# Nanobody design against a Cohaesibacter MarR regulator

The starting design was a nanobody modelled against a MarR-family DNA-binding transcriptional regulator from Cohaesibacter.

Target: MPNERGEHEEKTIGFLLKQLNDGTKQMVDAKLQPFGLTMTQAQFLYFLRTRMGKTTTPKHFEEHFGIAHPTVVGVLKRLEQKELIAAMPDPEDGRRKIITLAPAEQQIHRQVQATRQTIEACLIDKMTPQEVADLKIMLERLLANIQD

Starting nanobody: QVQLQESGGGLVQAGGSLRLSCAASGNTFGIYSSGWYRQAPGKERELVASIFKRGSTNYADSVKGRFTISRDNAKNTVYLQMNSLKPEDTAVYYCAAGDPSSSDDDDDDDDWRFYWGQGTQVTVSS

Computed backbone of the complex, before any changes:
């Protein structure tokens, strides 16, 4: 039974990665919208929390996320306006800035963490622990191939 | 165009109290956060406490429960109440403020405009 062939499903790894990224982004944005957060904002907050006890600068976000300085600063300023982070002068170089979590972030931390866990659980549903481990190894290889 | 002036430092016996003031003058409209830093002799400057525009606060672990930062918006002044002072609190205390409204992104080091006071000495004798 011929149906409309308006789009061919591509089986390339690149196509699948794009579809996964788009789908997970939609899921994350829907879960975070009631808290006024985008996926990128939530990722920044989570990253900053993983660095608890360490000095964190905008450069650390640039390196971790692979994004340009103006984009990092824009996200950080929006988070500061929401009082979820603070930018304060670096004690050792007053022209540089240190980024810290603000007390108000504690109220949304569990939701950010729960969203992360929900997405992961959805992605690996019906996979064995060995399949998950193998997939992570393969994905890391792909990442290494494009990060020269 | 913001100037910060600290006051209230001095010599105090261990266990005593001091209240530092940081008066801001000039165009203070864009200041989002203020903080107190300190630098002890031979040591690096460290952030002691900070306060946001809407009044939430952060403290270094070394001063929690002893120091309180507060703000008087009518006077454009930020305070640091220091109780139960110890000799290791001896330092020059600096007030700082950050203005994220700087729109000049041409220089990465100046994305926020920061202002500093000249410092006030606190000496805690044992």
């Amino acid at each position: 039974m011929p149906n409309e062939r308006g789009e061919h499903e591509e089986k390339t790894i690149g196509f699948l990665l794009k579809q996964l990224n788009d789908g997970t982004k939609q899921m994350v944005d829907a879960k975070l919208q009631p808290f006024g957060l985008t996926m990128t904002q939530a990722q920044f907050l989570y990253f900053l929390r993983t660095r608890m006890g360490k000095t964190t600068t905008p450069k650390h976000f640039e390196e971790h996320f692979g994004i340009a300085h103006p984009t990092v600063v824009g996200v950080l300023k929006r988070l500061e306006q929401k009082e979820l982070i603070a930018a304060m002068p670096d004690p050792e170089d007053g022209r540089r800035k240190i980024i810290t979590l603000a007390p108000a972030e504690q109220q949304i931390h569990r939701q950010v963490q729960a969203t992360r866990q929900t997405i992961e659980a959805c992605l690996i549903d019906k996979m064995t622990p060995q399949e998950v481990a193998d997939l992570k190894i393969m994905l890391e290889r792909l990442l290494a191939n494009i990060q020269d | 165009q913001v100037q910060l002036q600290e006051s209230g430092g001095g010599l105090v016996q261990a266990g005593g109290s001091l209240r530092l003031s940081c008066a801001a003058s000039g165009n203070t409209f864009g200041i989002y956060s203020s903080g107190w830093y300190r630098q002890a002799p031979g040591k690096e400057r460290e952030l002691v406490a900070s306060i946001f525009k809407r009044g939430s606060t952060n403290y270094a672990d070394s001063v929690k429960g002893r120091f309180t930062i507060s703000r008087d918006n009518a006077k454009n002044t930020v305070y640091l109440q220091m109780n139960s002072l110890k000799p290791e609190d001896t330092a020059v205390y600096y007030c700082a403020a950050g203005d994220p409204s700087s729109s000049d992104d041409d220089d990465d080091d100046d994305d926020w405009r920061f202002y500093w006071g000249q410092g006030t000495q606190v000496t805690v004798s044992s």

Numbering is sequential along each chain, without an antibody scheme. The binder's framework residues Y37, L47 and W116 covered the target's M88–P91 stretch. CDR1 lay against target E80 and Q81, and CDR2 around E83. CDR3 bridged a helix and the neighbouring strands, with W112 among target V73, L76, K77, A87 and K97.

All structures and outcomes here are predictions; no affinity was measured.

## 1. Y32F/R54K/D109E

Predicted affinity decreased relative to the starting design. Binder Y32 had rested on target E80 and Q81, R54 had held E83 through its backbone, and D109 had grazed K97. Although the edits were conservative, the mutant could not be placed reliably, leaving the cause unclear.

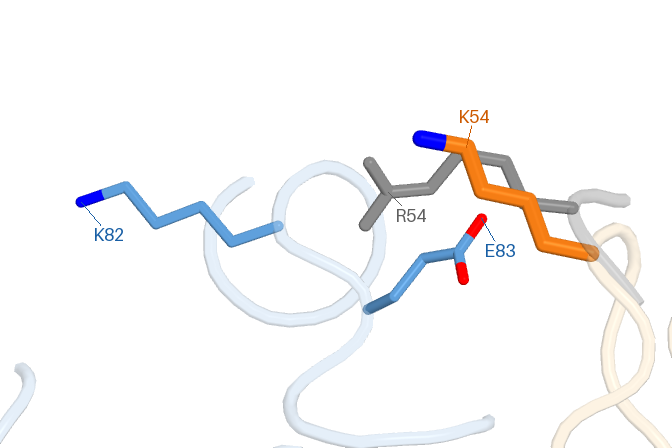
R54K near target K82 and E83, with the old side chain gray, the new one orange and target residues blue. These views use one predicted model apiece and draw its polar contacts as dashes; the discussion ignores those that don't recur across predictions.

## 2. S56R/D111L/W112D

This mutant underperformed in silico and had no dependable pose. The edits removed the hydroxyl that bonded to target E83 from CDR2, and the carboxylate that bonded to H69 from CDR3. W112D also put a small acid into a largely nonpolar site near target E80, a plausible but unisolated cost.

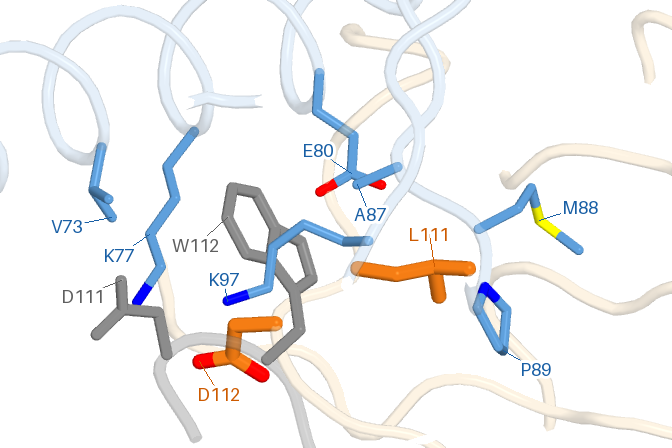
W112D and D111L laid onto the earlier pose, near target V73, K77, E80 and K97.

## 3. Y32M/G35S/N58D/D111N

Predicted binding was weaker. Binder Y32 had met target E80 and Q81, G35 had skimmed M88, and N58 had leaned on P103. D111N preserved shape but removed a charge near target H69 and K77. With the new pose uncertain, no edit could be singled out.

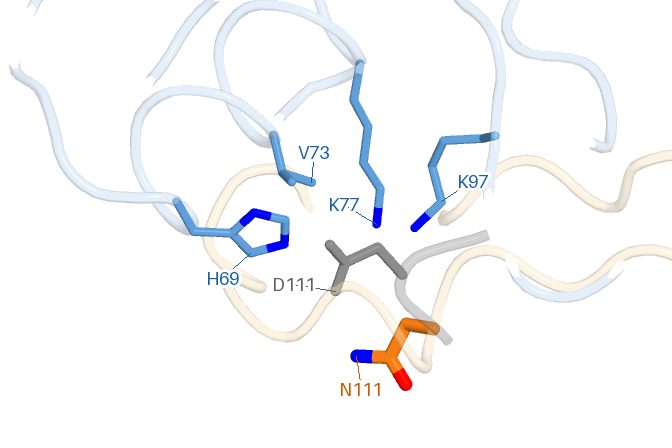
D111N laid onto the earlier pose, near target H69, V73, K77 and K97.

## 4. F52L/R54N/D111S

The mutant was inferior by the score. Binder F52 had covered target E83, I85, A86 and A102, R54 had lain along E83, and D111 had bonded to H69. Every side chain shrank, possibly reducing contact, but no trustworthy pose emerged to confirm that.

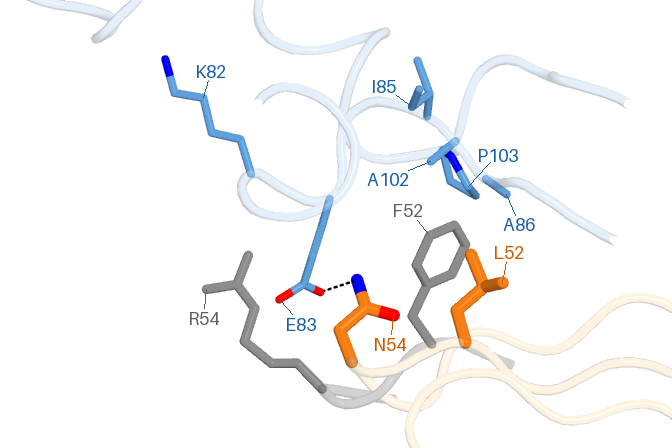
F52L and R54N near target E83, I85, A86 and A102.

## 5. S34D/F52R/R54N/P100V

These edits were predicted to destabilize the complex, and the binder's placement was unresolved. Charges arrived beside target M88, which S34 had brushed, and at the partly nonpolar patch under F52. Losing binder P100, whose backbone bonded to target K77, may also have loosened CDR3.

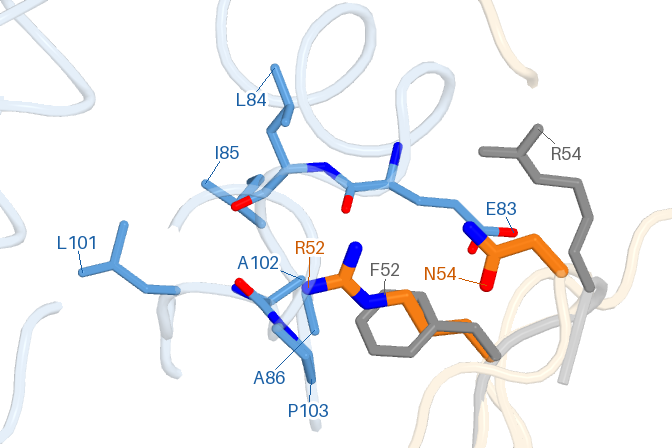
F52R and R54N laid onto the earlier pose, near target E83, I85, A86 and A102.

## 6. R54S/N58Y/D111R/F114V

Predicted affinity fell, with no credible pose. D111R put a positive charge near target K77, and F114V shrank a side chain that had covered A87, M88, P89 and K97. Either might have hurt, as might the CDR2 edits facing target E83 and P103.

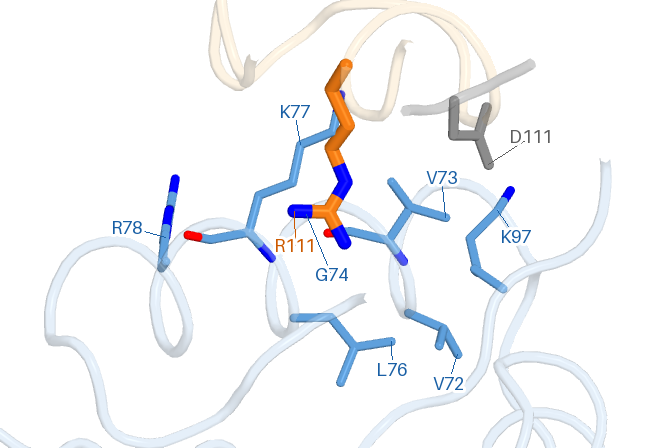
D111R laid onto the earlier pose, near target V73, K77, R78 and K97.

## 7. S50D/R54Y/D109E

The mutant underperformed the starting design in silico. Binder S50 and D109 had only grazed target M88 and K97, respectively, while R54 had engaged E83. An acid beside methionine may have been costly to bury, though the model settled on no clear arrangement.

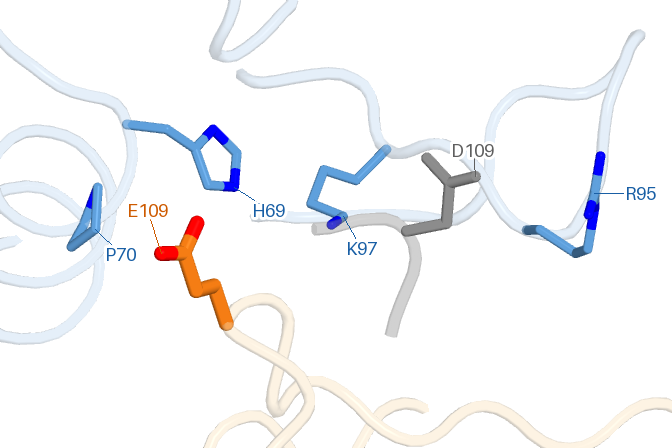
D109E laid onto the earlier pose, near target H69, P70, R95 and K97.

## 8. S50A/F52Y/A96S

Binding was predicted to be weaker. F52Y added a hydroxyl at the target's I85/A86 patch, while the other edits altered faint contacts with M88 and P89. The pose was uncertain, and the old contacts offered no clear explanation.

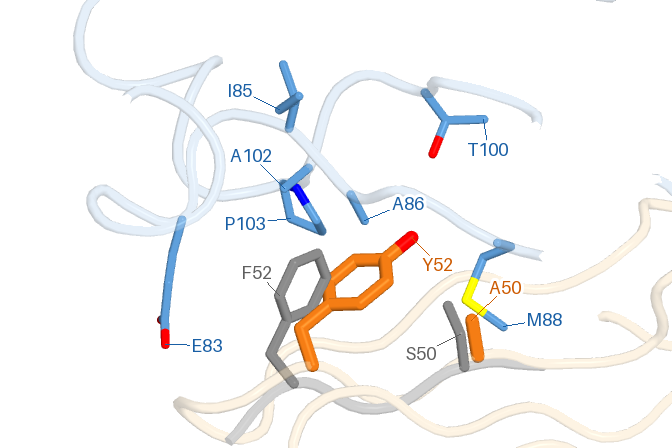
F52Y and S50A near target E83, I85, A86 and M88.

## 9. Y32Q/S56G/G98A

Predicted affinity increased, making this the best design so far. Binder Q32 kept tyrosine's contact with target E80 but not Q81, and G56 gave up the hydrogen bond to E83. In CDR3, A98 reached lightly toward target A87 and M88, and P100 gained packing on E80. Less bulk in CDR1 and CDR2 may have let the loops settle, although credit belongs to the combination.

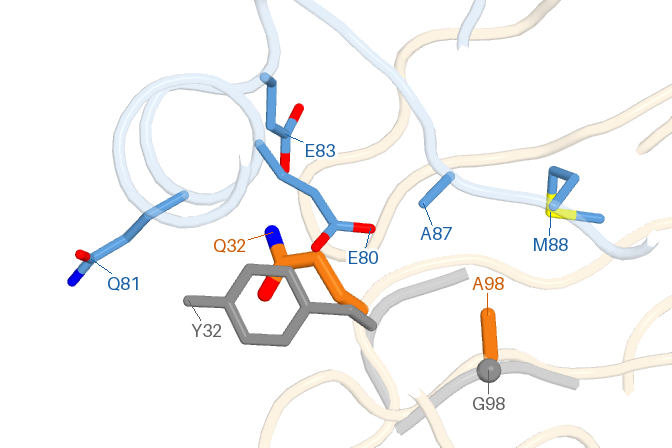
Y32Q and G98A near target E80, Q81, A87 and M88.

## 10. S33T/S34M/F52L

This mutant outperformed mutant 9 in silico and replaced it. Binder T33 packed against target M88, which serine had merely brushed, plausibly helped by its extra methyl group. M34 stayed peripheral. L52 kept target E83 and A86 but released I85 and A102, while binder K53 gained a backbone hydrogen bond to E83. F52L had also appeared in mutant 4, so that loss did not rule out leucine.

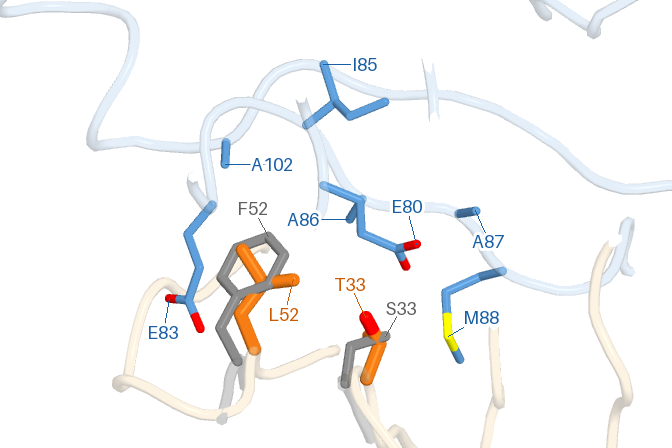
F52L and S33T near target E83, A86, A87 and M88.

## 11. T33D/A96Y/D111N

Predicted binding was far weaker than for mutant 10, and no reliable pose remained. T33D put an acid against target M88 and near E80. A96Y added a large ring where alanine had just reached M88, and D111N removed the charge behind a salt bridge to target K97. Burial of charge, crowding and lost ion pairing were all plausible causes.

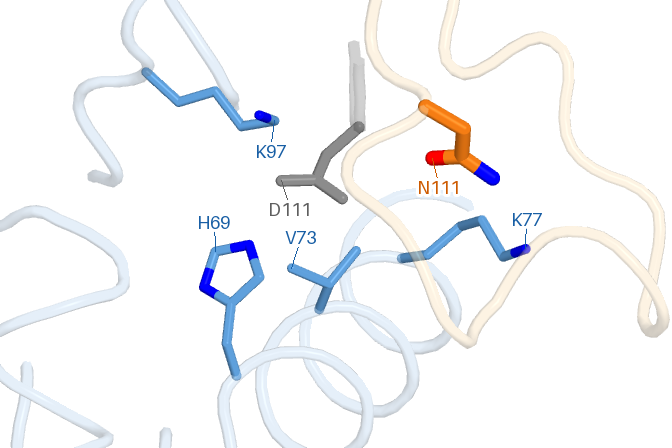
D111N near target H69, V73, K77 and K97.

## 12. G55K/P100I/F114N

The mutant was inferior to the best design so far by the score. The pose shifted: binder I100 packed on target L76, K77, A87 and K97 but lacked proline's backbone bond to K77. N114 traded packing on target M88 and K97 for backbone bonds to G94 and R96, while K55 remained marginal. Binder T33 gained bonds to target E80 and A87, apparently too little to offset R54's lost salt bridge to E83 and D111's lost hold on V73 and K77.

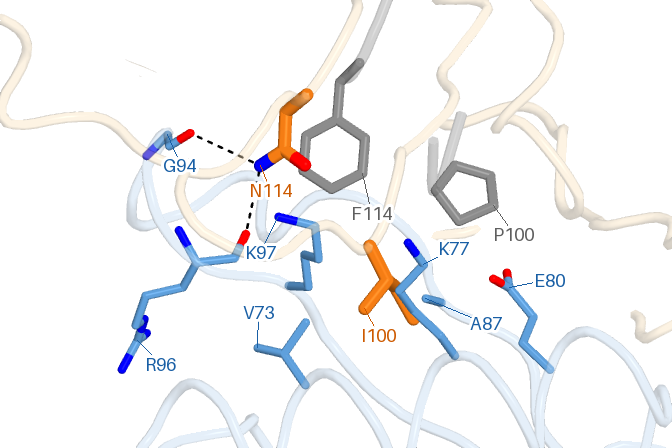
F114N and P100I near target K77, A87, G94, R96 and K97.

## 13. R54G/T57A/S103V/F114D

These edits were predicted to stabilize the complex relative to mutant 10 and were carried forward. Binder D114 kept contact with target P89, released M88 and formed a salt bridge with K97, a lysine that phenylalanine had only packed against. G54 lost arginine's salt bridge to target E83 but retained the backbone bond. A57 and V103 made little or no contact.

Binder T33 gained hydrogen bonds to target E80 and the A87 backbone, while Q32 and K53 lost theirs to E83. The new ion pair and better CDR1 seating may together explain the gain.

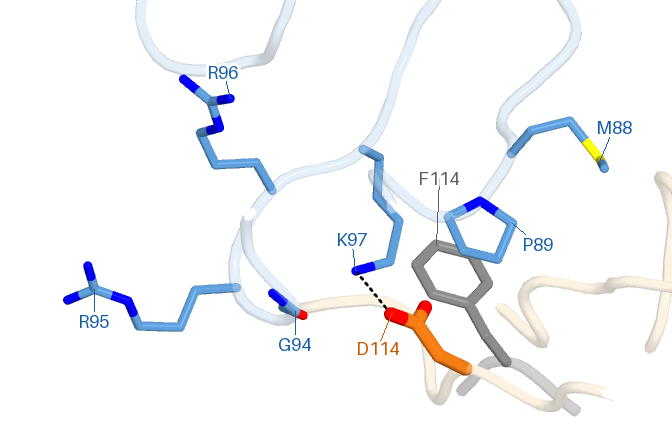
F114D near target M88, P89, G94 and K97.

## 14. L52V/A97G/D114N

Predicted affinity dropped sharply from mutant 13. Binder N114 hydrogen-bonded to target K97 and the G94 backbone but could not form a salt bridge. The shorter V52 lost target A86, and G97, like alanine, only skimmed P89. Binder T33 also lost target A87, and N58 its bond to T100. Neutral bonds may have been a poor substitute for the ion pair, though that edit was not tested alone.

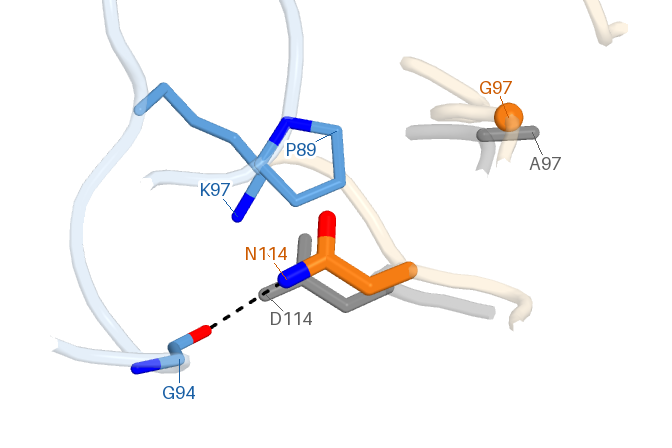
D114N and A97G near target P89, G94 and K97.

## 15. G56L/A98D/D114H

The mutant underperformed the best design so far by a wide margin in silico. Binder H114 bonded to target G94 and K97, and the salt bridge to K97 passed to D98. That acid, however, sat close to target E80, where repulsion was likely, and lacked alanine's contact with P89. Binder L56 reached target A104, while T33 lost A86 and A87. Moving the charge did not appear to preserve its value.

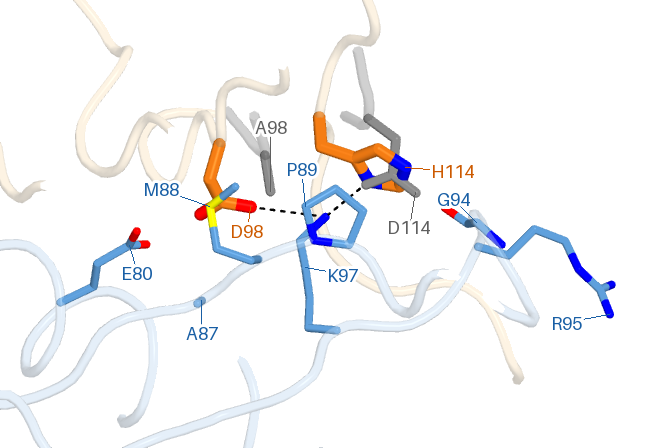
D114H and A98D near target E80, P89, G94 and K97.

## 16. L52I/G56I/W112Y

Predicted binding was much weaker. Binder Y112 retained target V73, A87 and K97 but lost tryptophan's packing on L76 and K77 and its hydrogen bond to E80, suggesting that the smaller ring underfilled the site. I52, branched near the backbone like valine, also lost target A86. I56 gained packing on target P103, but binder T33 lost A87 and L47 lost M88.

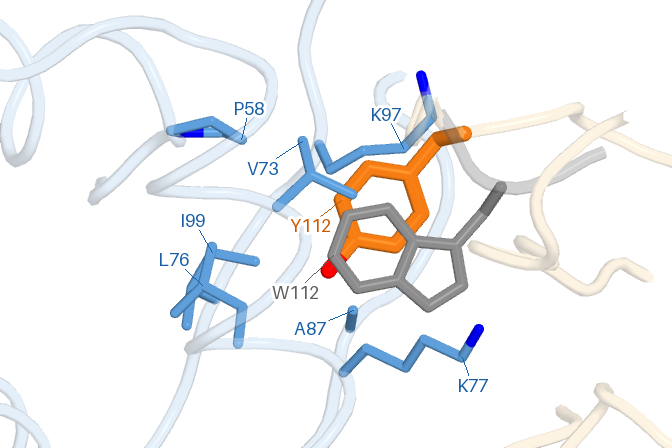
W112Y near target V73, L76, K77, A87 and K97.

## 17. Q32H/A98S/S101G

Predicted affinity was essentially unchanged, and mutant 13 was kept. Binder H32 stayed on target E80 and added a bond to E83, while S98 exchanged packing on P89 and K97 for a hydrogen bond to K97. G101 remained out of contact. Binder V103 gained target K77 and Q81 as T33 lost A86 and A87, so gains and losses may have balanced.

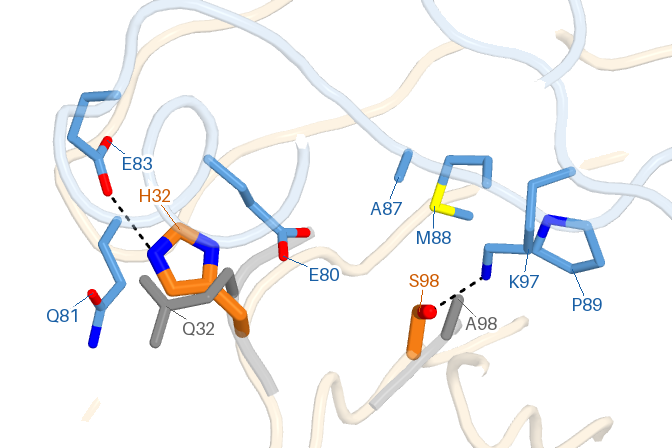
A98S and Q32H near target E80, E83, P89 and K97.

## What the target wants from a binder

The overall best was mutant 13, which combined the edits of mutants 9, 10 and 13. It was far superior to the start by the score and had a confidently modelled interface.

Final nanobody: QVQLQESGGGLVQAGGSLRLSCAASGNTFGIQTMGWYRQAPGKERELVASILKGGGANYADSVKGRFTISRDNAKNTVYLQMNSLKPEDTAVYYCAAADPSSVDDDDDDDDWRDYWGQGTQVTVSS

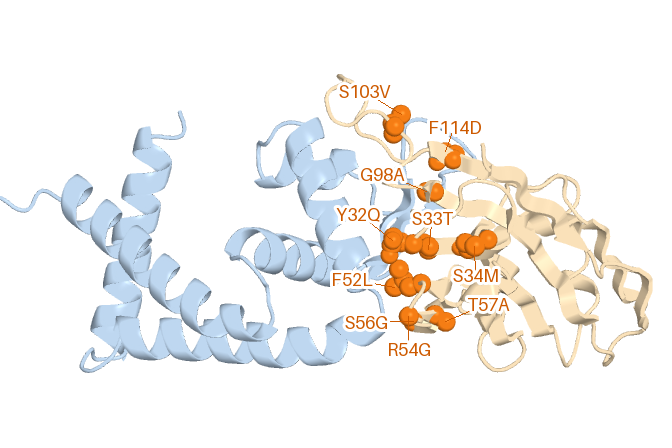
The final complex, with the target pale blue, the binder pale orange and side chains that differ from the start as orange spheres.

The predictions favor a large aromatic residue, binder W112, among target V73, L76, K77, A87 and K97, where it can also hydrogen-bond to E80. They favor an acid at binder 114 to pair with target K97, and a small neutral residue at 98. Binder P100 holds target K77, while framework Y37, L47 and W116, never edited, cover M88–P91.

In CDR1, glutamine or histidine at 32 suits target E80, and threonine at 33 offers both a hydroxyl for E80 and a methyl for the A86–M88 strand. In CDR2, leucine at 52 reaches target A86, and glycines at 54 and 56 suffice, with E83 held through the binder's backbone.

The predictions argue against shrinking W112, neutralizing D114, placing acids at 33 or 98 near target E80, using valine or isoleucine at 52, and adding bulk at 56. Every mutant that replaced D111 also fared worse, although it made no steady contact in the final model. Since all edits came in groups, each preference remains an inference.